Researcher: The target is a TF-B3 domain-containing protein from apricot, Prunus armeniaca, possibly just one domain of it, and the binder is a nanobody.

Target sequence: MAEIPQYMLTRLSDLKIEPQQIVHNVAEITFSQNDMTTDNLHLQQQLGDNLCGIPTNKTRKVFFMGPNSLQTGEMYLMSVGNHGHVLTRGWNQIVSQEMFRAGEIVHMSAFRDRFDILWILMHYKYKMHL

Starting nanobody: QVQLQESGGGLVQAGGSLRLSCAASGTIYRISFAGWYRQAPGKEREFVATISSDGDARYADSVKGRFTISRDNAKNTVYLQMNSLKPEDTAVYYCAVVVVAGNVYPYWGQGTQVTVSS

Backbone model:
């Protein structure tokens, strides 16, 4: 069970970002080469309506926090009918910022903050031991 | 540093209208989201409306069809047009903005009182 790492919880607190309720492990993603070169990441899994609340074929700006950068990010989440969700319009900037590469595996978690803005978190499953 | 100045609150009869304004000032920055939140006596602060930099608006169910959020990017100002006001809308209304400058930074206003009498 991959929960949000403590360093991410610390970063959220330092930025005064207050989650309402964190939904852990909404997706596990193995990056393909296409994911690294287009501005789209297709999610095979439907995000819950309570979490995303995006009407079919509509997009909404979301915030992002990843495992490798000290900066947050912005992109858009689009609901694509019966085919799930797409992270777009900023995904390539996230790939560059986080230095993601094809073949890496990340876990995705999500939450709405106290402003009711959706955050996407990506983190590695395995904790590093010294 | 961002300062928020709210205005437009006051006393109004049920069925009336008010327009709230929230002017942002300070260091040059990019506002990614802006919104309105309210707190009635004895209750927790609740979401009313948000608007993204692209103009995408979201509303609480209790205000849909009656309230409209808008923004004027040239003036760094966010508005809440409140129509068909009810006594249940009585609250302190808070503006908030979310600024992006490498990271995400939220700022809150001090609040403006809206009182709807029957």
């Amino acid at each position: 069970m991959a929960e949000i790492p403590q360093y991410m919880l610390t970063r959220l607190s330092d930025l005064k970002i207050e989650p309402q309720q964190i939904v852990h492990n909404v997706a596990e993603i193995t990056f393909s080469q296409n994911d690294m070169t287009t501005d789209n990441l297709h999610l095979q899994q439907q995000l819950g309506d309570n979490l995303c609340g995006i009407p079919t074929n509509k997009t909404r700006k979301v915030f992002f926090m990843g495992p490798n950068s000290l900066q947050t990010g912005e992109m858009y989440l689009m609901s694509v009918g019966n085919h799930g969700h797409v992270l777009t319009r900023g995904w390539n900037q996230i790939v560059s910022q986080e230095m993601f590469r094809a073949g890496e595996i990340v876990h995705m978690s999500a939450f709405r903050d106290r402003f009711d803005i959706l955050w996407i978190l990506m983190h590695y499953k395995y904790k590093m031991h010294l | 540093q961002v300062q928020l100045q709210e205005s437009g609150g006051g006393l109004v009869q049920a069925g009336g209208s008010l327009r709230l304004s929230c002017a942002a000032s300070g260091t040059i920055y990019r506002i990614s989201f802006a919104g309105w939140y309210r707190q009635a006596p004895g209750k927790e602060r609740e979401f009313v409306a948000t608007i993204s930099s692209d103009g995408d608006a979201r509303y609480a169910d209790s205000v849909k069809g009656r309230f409209t959020i808008s923004r004027d990017n040239a003036k760094n100002t966010v508005y809440l047009q409140m129509n068909s006001l009810k006594p249940e809308d009585t609250a302190v209304y808070y503006c908030a903005v979310v600024v992006v400058a490498g990271n995400v930074y939220p700022y809150w206003g001090q609040g403006t009182q809206v009182t709807v009498s029957s």

Where do they meet?

Modeller: The site lies mainly on the target's strands and loops. It mixes hydrophobic residues, including F63, F115, I117 and W119, with charged ones such as R60, K61, E74 and D116. Numbering is sequential along each chain and follows no antibody scheme. All the structures and outcomes here are computed predictions about the interface, not measurements. Each variant is compared with the reference, the best design up to that point.

Researcher: The binder's V104, in CDR3, rests against the target's F63 and W119. What does V104->P do?

Modeller: Predicted binding is weaker, and the variant has no reliable placement on the target. Proline restricts the backbone, perhaps in a way this version of the loop accommodates poorly.

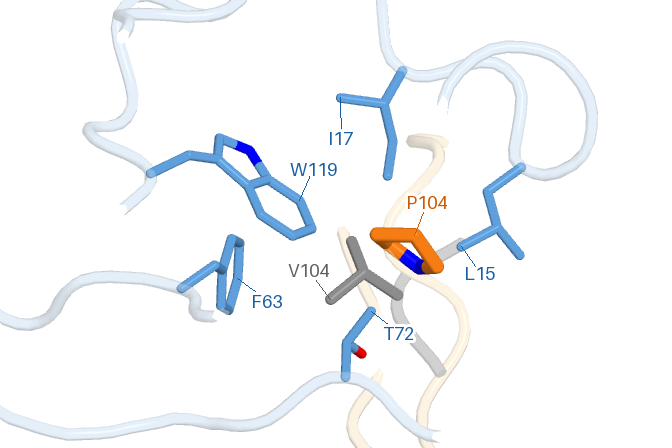
V104->P laid onto the earlier design's pose near F63 and W119, with the old side chain gray, the new one orange and target residues blue. These views use one predicted model apiece and draw its polar contacts as dashes; a bond that most other predictions lack is treated as absent in the text.

Researcher: In CDR1, S32 hydrogen-bonds to the target's K61 and E74 and touches F63. How about S32->N?

Modeller: That is predicted to be highly deleterious, and the binding mode becomes uncertain. Asparagine can also hydrogen-bond, but it is probably too large for the space serine occupies.

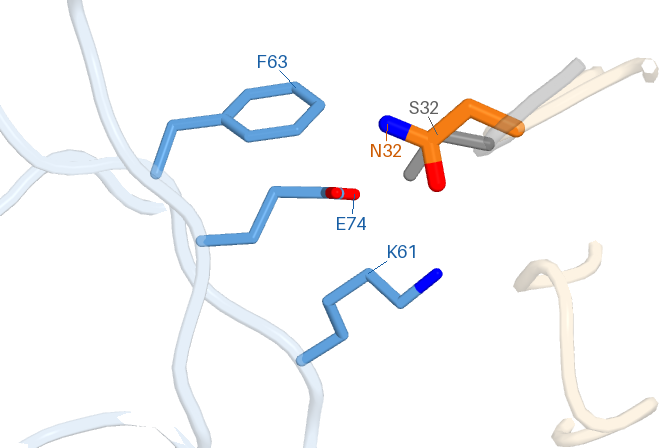
S32->N laid onto the earlier design's pose, with the target's K61, F63 and E74.

Researcher: D56 in CDR2 forms a salt bridge with the target's R60. What happens with D56->W?

Modeller: Predicted affinity decreases sharply, with no dependable pose to inspect. Tryptophan cannot supply the negative charge that pairs with R60, and its bulk may add to the cost.

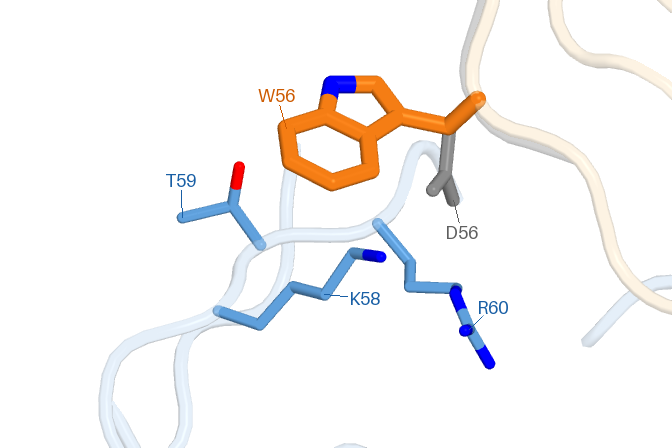
D56->W laid onto the earlier design's pose, beside the target's K58, T59 and R60.

Researcher: N103 in CDR3 touches the target's L15 and hydrogen-bonds to the backbone of T72. And N103->Y?

Modeller: It underperforms badly in silico, leaving the arrangement of the complex unsettled. Tyrosine probably cannot reproduce the short amide's bond to the target backbone.

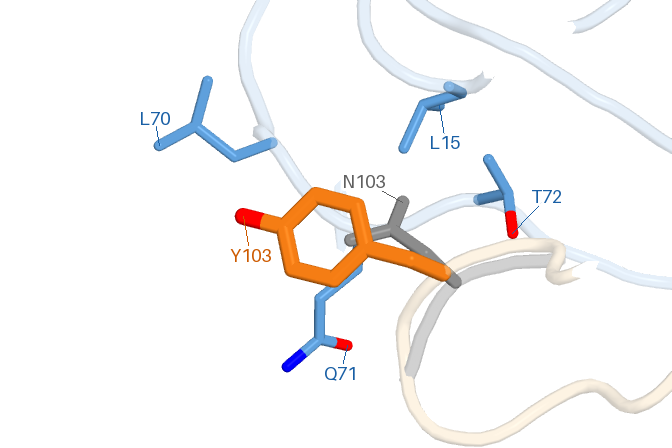
N103->Y with the target's L15, L70, Q71 and T72.

Researcher: P106, also in CDR3, lies against the target's F115. What comes of P106->Y?

Modeller: Predicted affinity increases greatly, and this variant becomes the reference. Y106 keeps the F115 contact, reaches I17 and D113, and hydrogen-bonds to D113. The ring likely covers hydrophobic surface beyond proline's reach, while its hydroxyl suits the neighbouring acid.

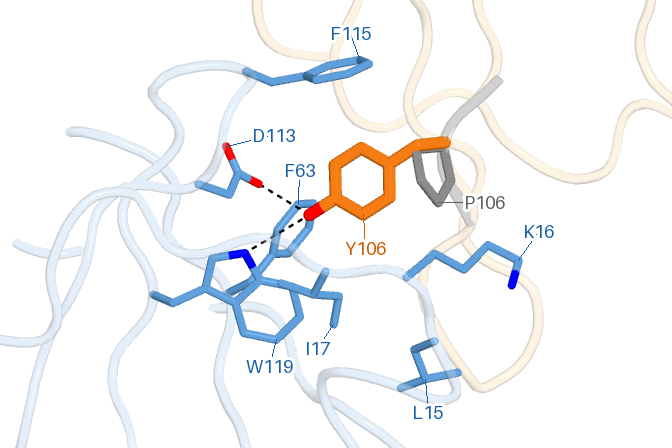
P106->Y among target residues including I17, D113, F115 and W119.

Researcher: A101 in CDR3 has no consistent contact with the target. Does A101->R change anything?

Modeller: It is predicted to be neutral, so the reference keeps alanine. Arginine finds no lasting partner either, which suggests that this side chain faces solvent.

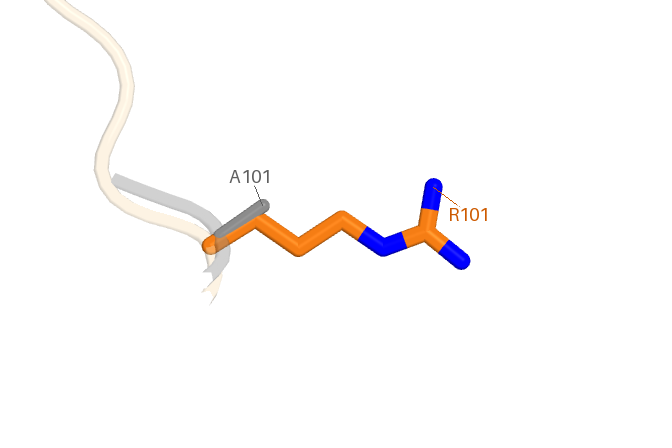
A101->R, with no target residue close enough to be drawn.

Researcher: A96, at the base of CDR3, touches the target's F115. What about A96->L?

Modeller: Predicted binding is much weaker. Leucine still meets F115, but the binder's V98 no longer does. The binder's F47 also loses contact with D116, and its D56 stops nestling against R60. The extra bulk seems to prop the surfaces apart.

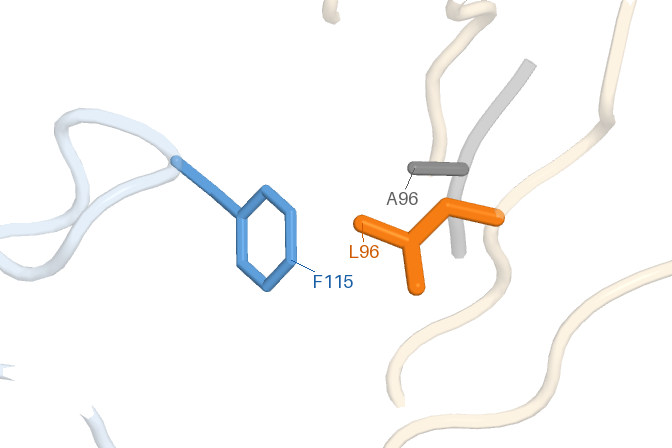
A96->L next to the target's F115.

Researcher: Back at V104, which sits against the target's F63 and W119, how does V104->W fare?

Modeller: It is predicted to be very harmful, and no trustworthy pose emerges. Tryptophan is hydrophobic like valine, but its double ring probably cannot fit beside those target aromatics.

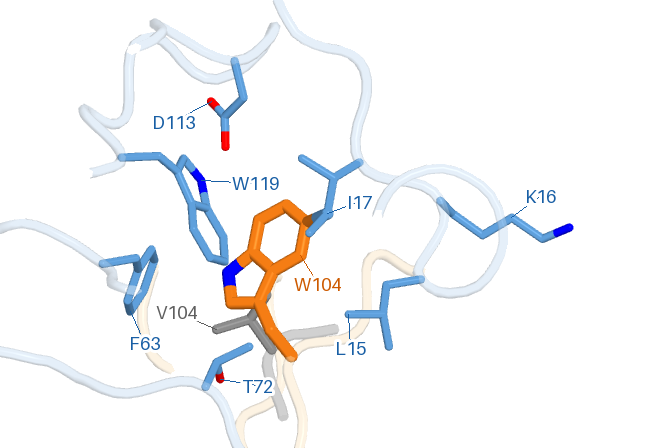
V104->W among target residues including I17, F63, T72 and W119.

Researcher: G102 in CDR3 makes a backbone-to-backbone hydrogen bond with the target's T72. What is the effect of G102->L?

Modeller: Predicted affinity decreases. The bond survives and leucine adds a contact with the target's Q71, so the contacts do not explain the loss. The loop may prefer a backbone shape that glycine adopts more easily.

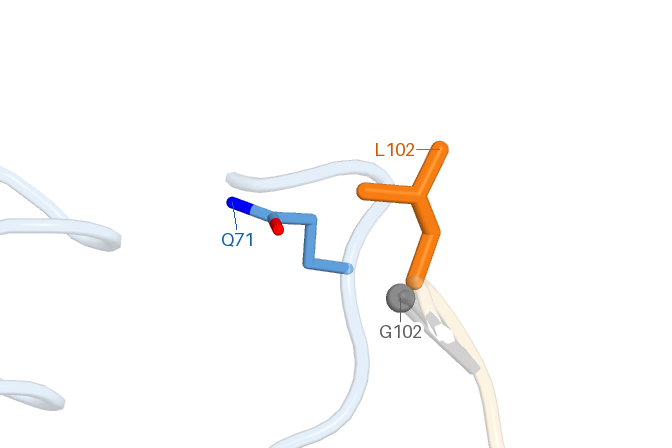
G102->L beside the target's Q71.

Researcher: F33 in CDR1 nestles against the target's K61, F63 and I117. What does F33->H give?

Modeller: A large drop in predicted affinity. Histidine keeps K61 and I117 but loses F63. Other binder contacts go too: the hydrogen bond from S32 to E74, the F47 contact with D116, and the salt bridge from D54 to R89. A smaller, more polar ring apparently seats less well here, unsettling its surroundings.

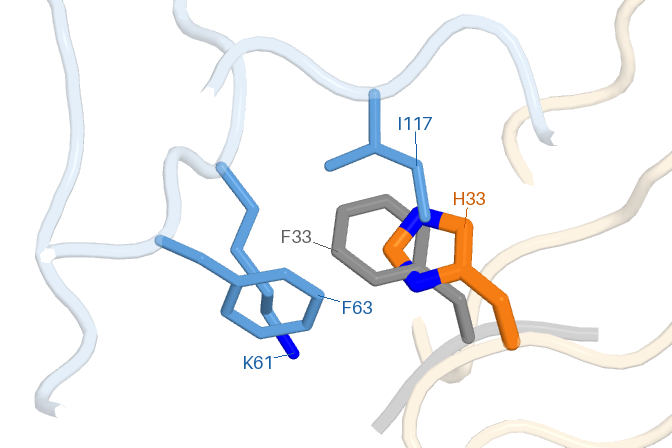
F33->H with the target's K61, F63 and I117.

Researcher: S52 in CDR2 has no regular target partner. How does S52->E turn out?

Modeller: The substitution is predicted to be strongly deleterious. Glutamate touches the target's K61 without forming a salt bridge. Although the binder's Y106 gains contact with W119, its S32 loses F63, and its F33 loses both K61 and F63. The longer side chain may crowd CDR1 out of position.

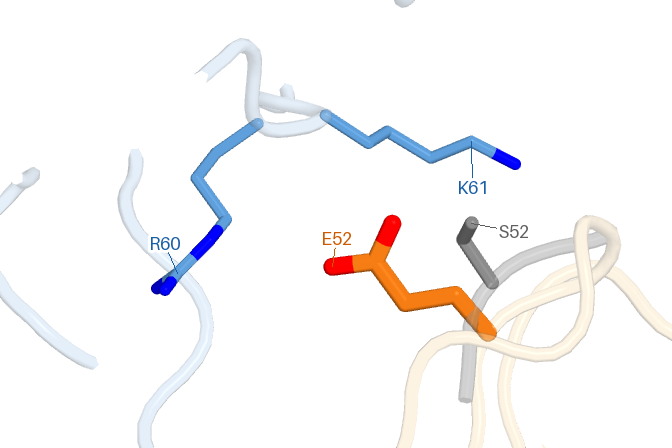
S52->E near the target's R60 and K61.

Researcher: R30 in CDR1 forms a salt bridge with the target's E74 and sits near the positively charged K61. What about R30->Y?

Modeller: Predicted binding is stronger, so Y30 joins Y106 in the reference. Tyrosine lies against E74 and hydrogen-bonds to K61, though the binder's D56 fits less closely against R60. Trading repulsion from K61 for a hydrogen bond plausibly outweighs the lost salt bridge.

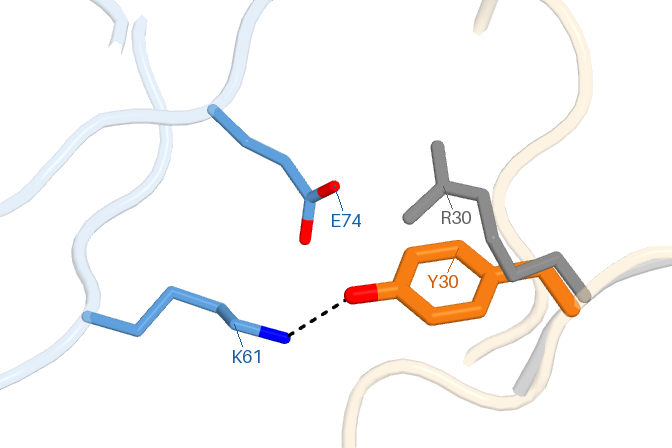
R30->Y with the target's K61 and E74.

Researcher: Returning to F33 and its contacts with the target's K61, F63 and I117, what happens with F33->A?

Modeller: The variant underperforms by a wide margin in silico and has no convincing docked position. Together with the histidine result, this suggests that the spot needs a sizeable nonpolar side chain.

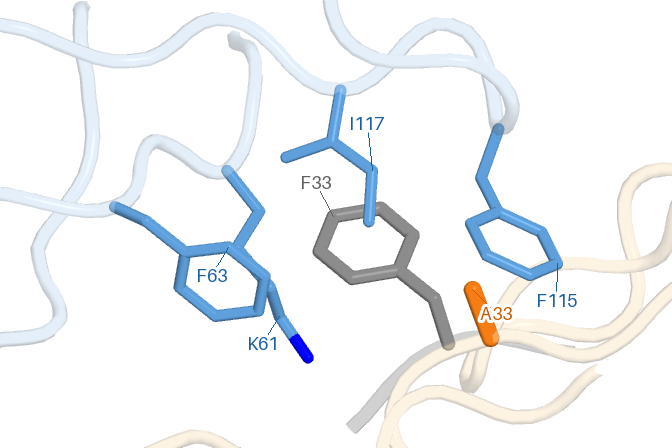
F33->A with the target's K61, F63, F115 and I117.

Researcher: S53 in CDR2 hydrogen-bonds to the target's K61. And S53->W?

Modeller: That is predicted to be harmful. Tryptophan makes no persistent target contact, and the binder's V104 loses a contact it has with I17 in the reference. The likeliest cost is giving up the bond to K61 with nothing in return.

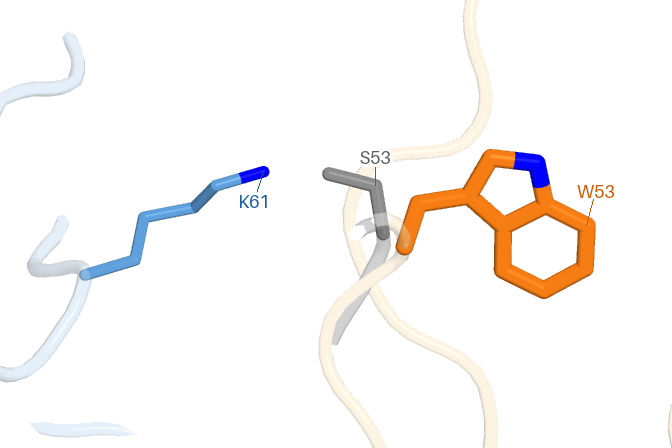
S53->W near the target's K61.

Researcher: In the current reference, V104 touches the target's I17, F63 and W119. What does V104->P do in this setting?

Modeller: It outperforms the reference in silico and is carried forward. Proline keeps F63 and W119 and exchanges I17 for T72, while the binder's S52 now touches K61. The same substitution is predicted to be harmful in the starting design, so context matters. Nearby Y106 may settle the loop into a shape that suits proline, but Y30 is also new, and no variant separates their roles.

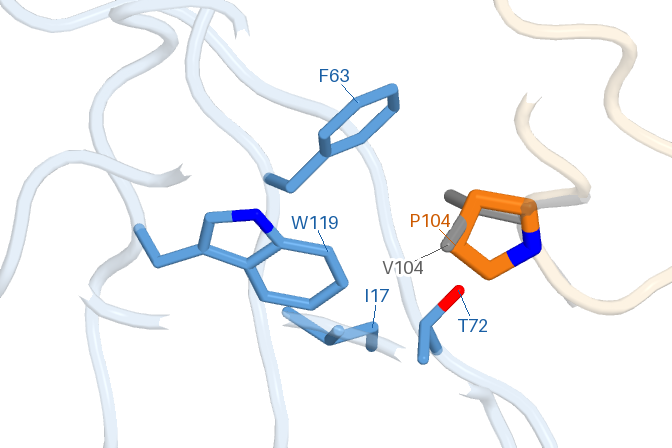
V104->P with the target's I17, F63, T72 and W119.

Researcher: S32 still hydrogen-bonds to the target's K61 and E74 and touches F63. How does S32->E compare?

Modeller: Predicted affinity falls steeply. Glutamate touches the same residues and forms a salt bridge with K61, but brings its negative charge close to E74. The binder's Y30 loses its hydrogen bond to K61, S52 loses contact with that lysine, and R58 loses its bond to the D116 backbone. Crowding and repulsion probably outweigh the new charge pair.

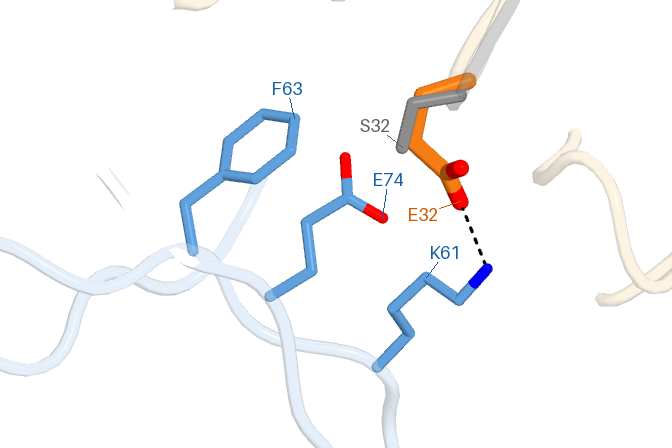
S32->E with the target's K61, F63 and E74.

Researcher: And S32->Y, replacing that same serine among the target's K61, F63 and E74?

Modeller: Predicted binding is far weaker, and the nanobody cannot be placed with confidence. Asparagine, glutamate and tyrosine differ in chemistry but are all larger than serine, so lack of room is the simplest shared explanation.

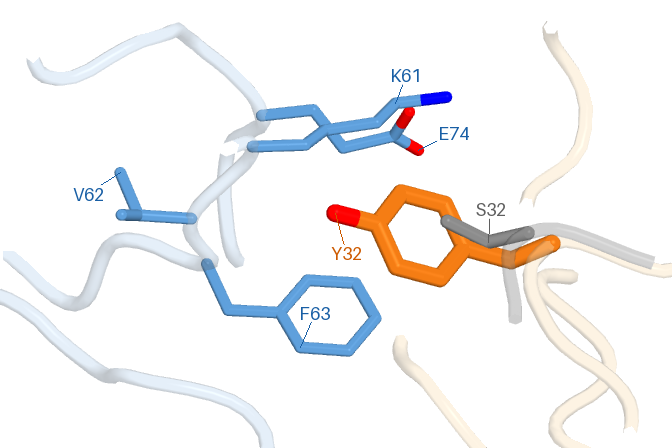
S32->Y with the target's K61, V62, F63 and E74.

Researcher: Which design comes out best overall?

Modeller: The one carrying R30->Y, V104->P and P106->Y. Its predicted binding is far stronger than the starting nanobody's, and its interface is modelled with confidence.

Final sequence: QVQLQESGGGLVQAGGSLRLSCAASGTIYYISFAGWYRQAPGKEREFVATISSDGDARYADSVKGRFTISRDNAKNTVYLQMNSLKPEDTAVYYCAVVVVAGNPYYYWGQGTQVTVSS

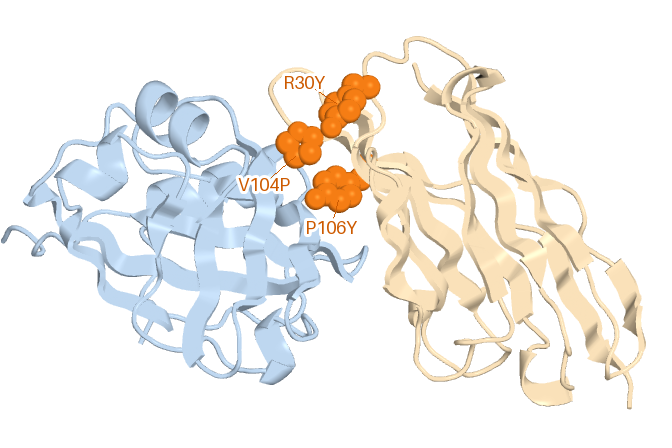
The whole final complex, with the target pale blue, the binder pale orange and side chains that differ from the start as orange spheres.

Researcher: So what does this target want from a binder?

Modeller: The predictions favor close-fitting cover for its hydrophobic surface. The binder's F33 provides this at F63 and I117. Y106 spans I17 and F115 and, in the final design, hydrogen-bonds to D113 and W119. Position 104 suits a compact nonpolar residue, with proline preferred once Y30 and Y106 are present. The binder's Y37, V98 and W108 also surround F115, though no variant tests them.

Around the target's K61 and E74, the predictions favor uncharged hydrogen-bonding residues: tyrosine at binder position 30 and serine at 32 and 53. They also favor keeping D56 opposite the target's R60, and G102 and N103 along the backbone of T72.

What they disfavor is extra bulk at binder positions 32, 52, 96 and 102, tryptophan at 53, 56 or 104, tyrosine at 103, and a smaller or more polar residue at 33. A nearby opposite charge is not enough to justify a substitution if the new side chain disturbs the contacts around it.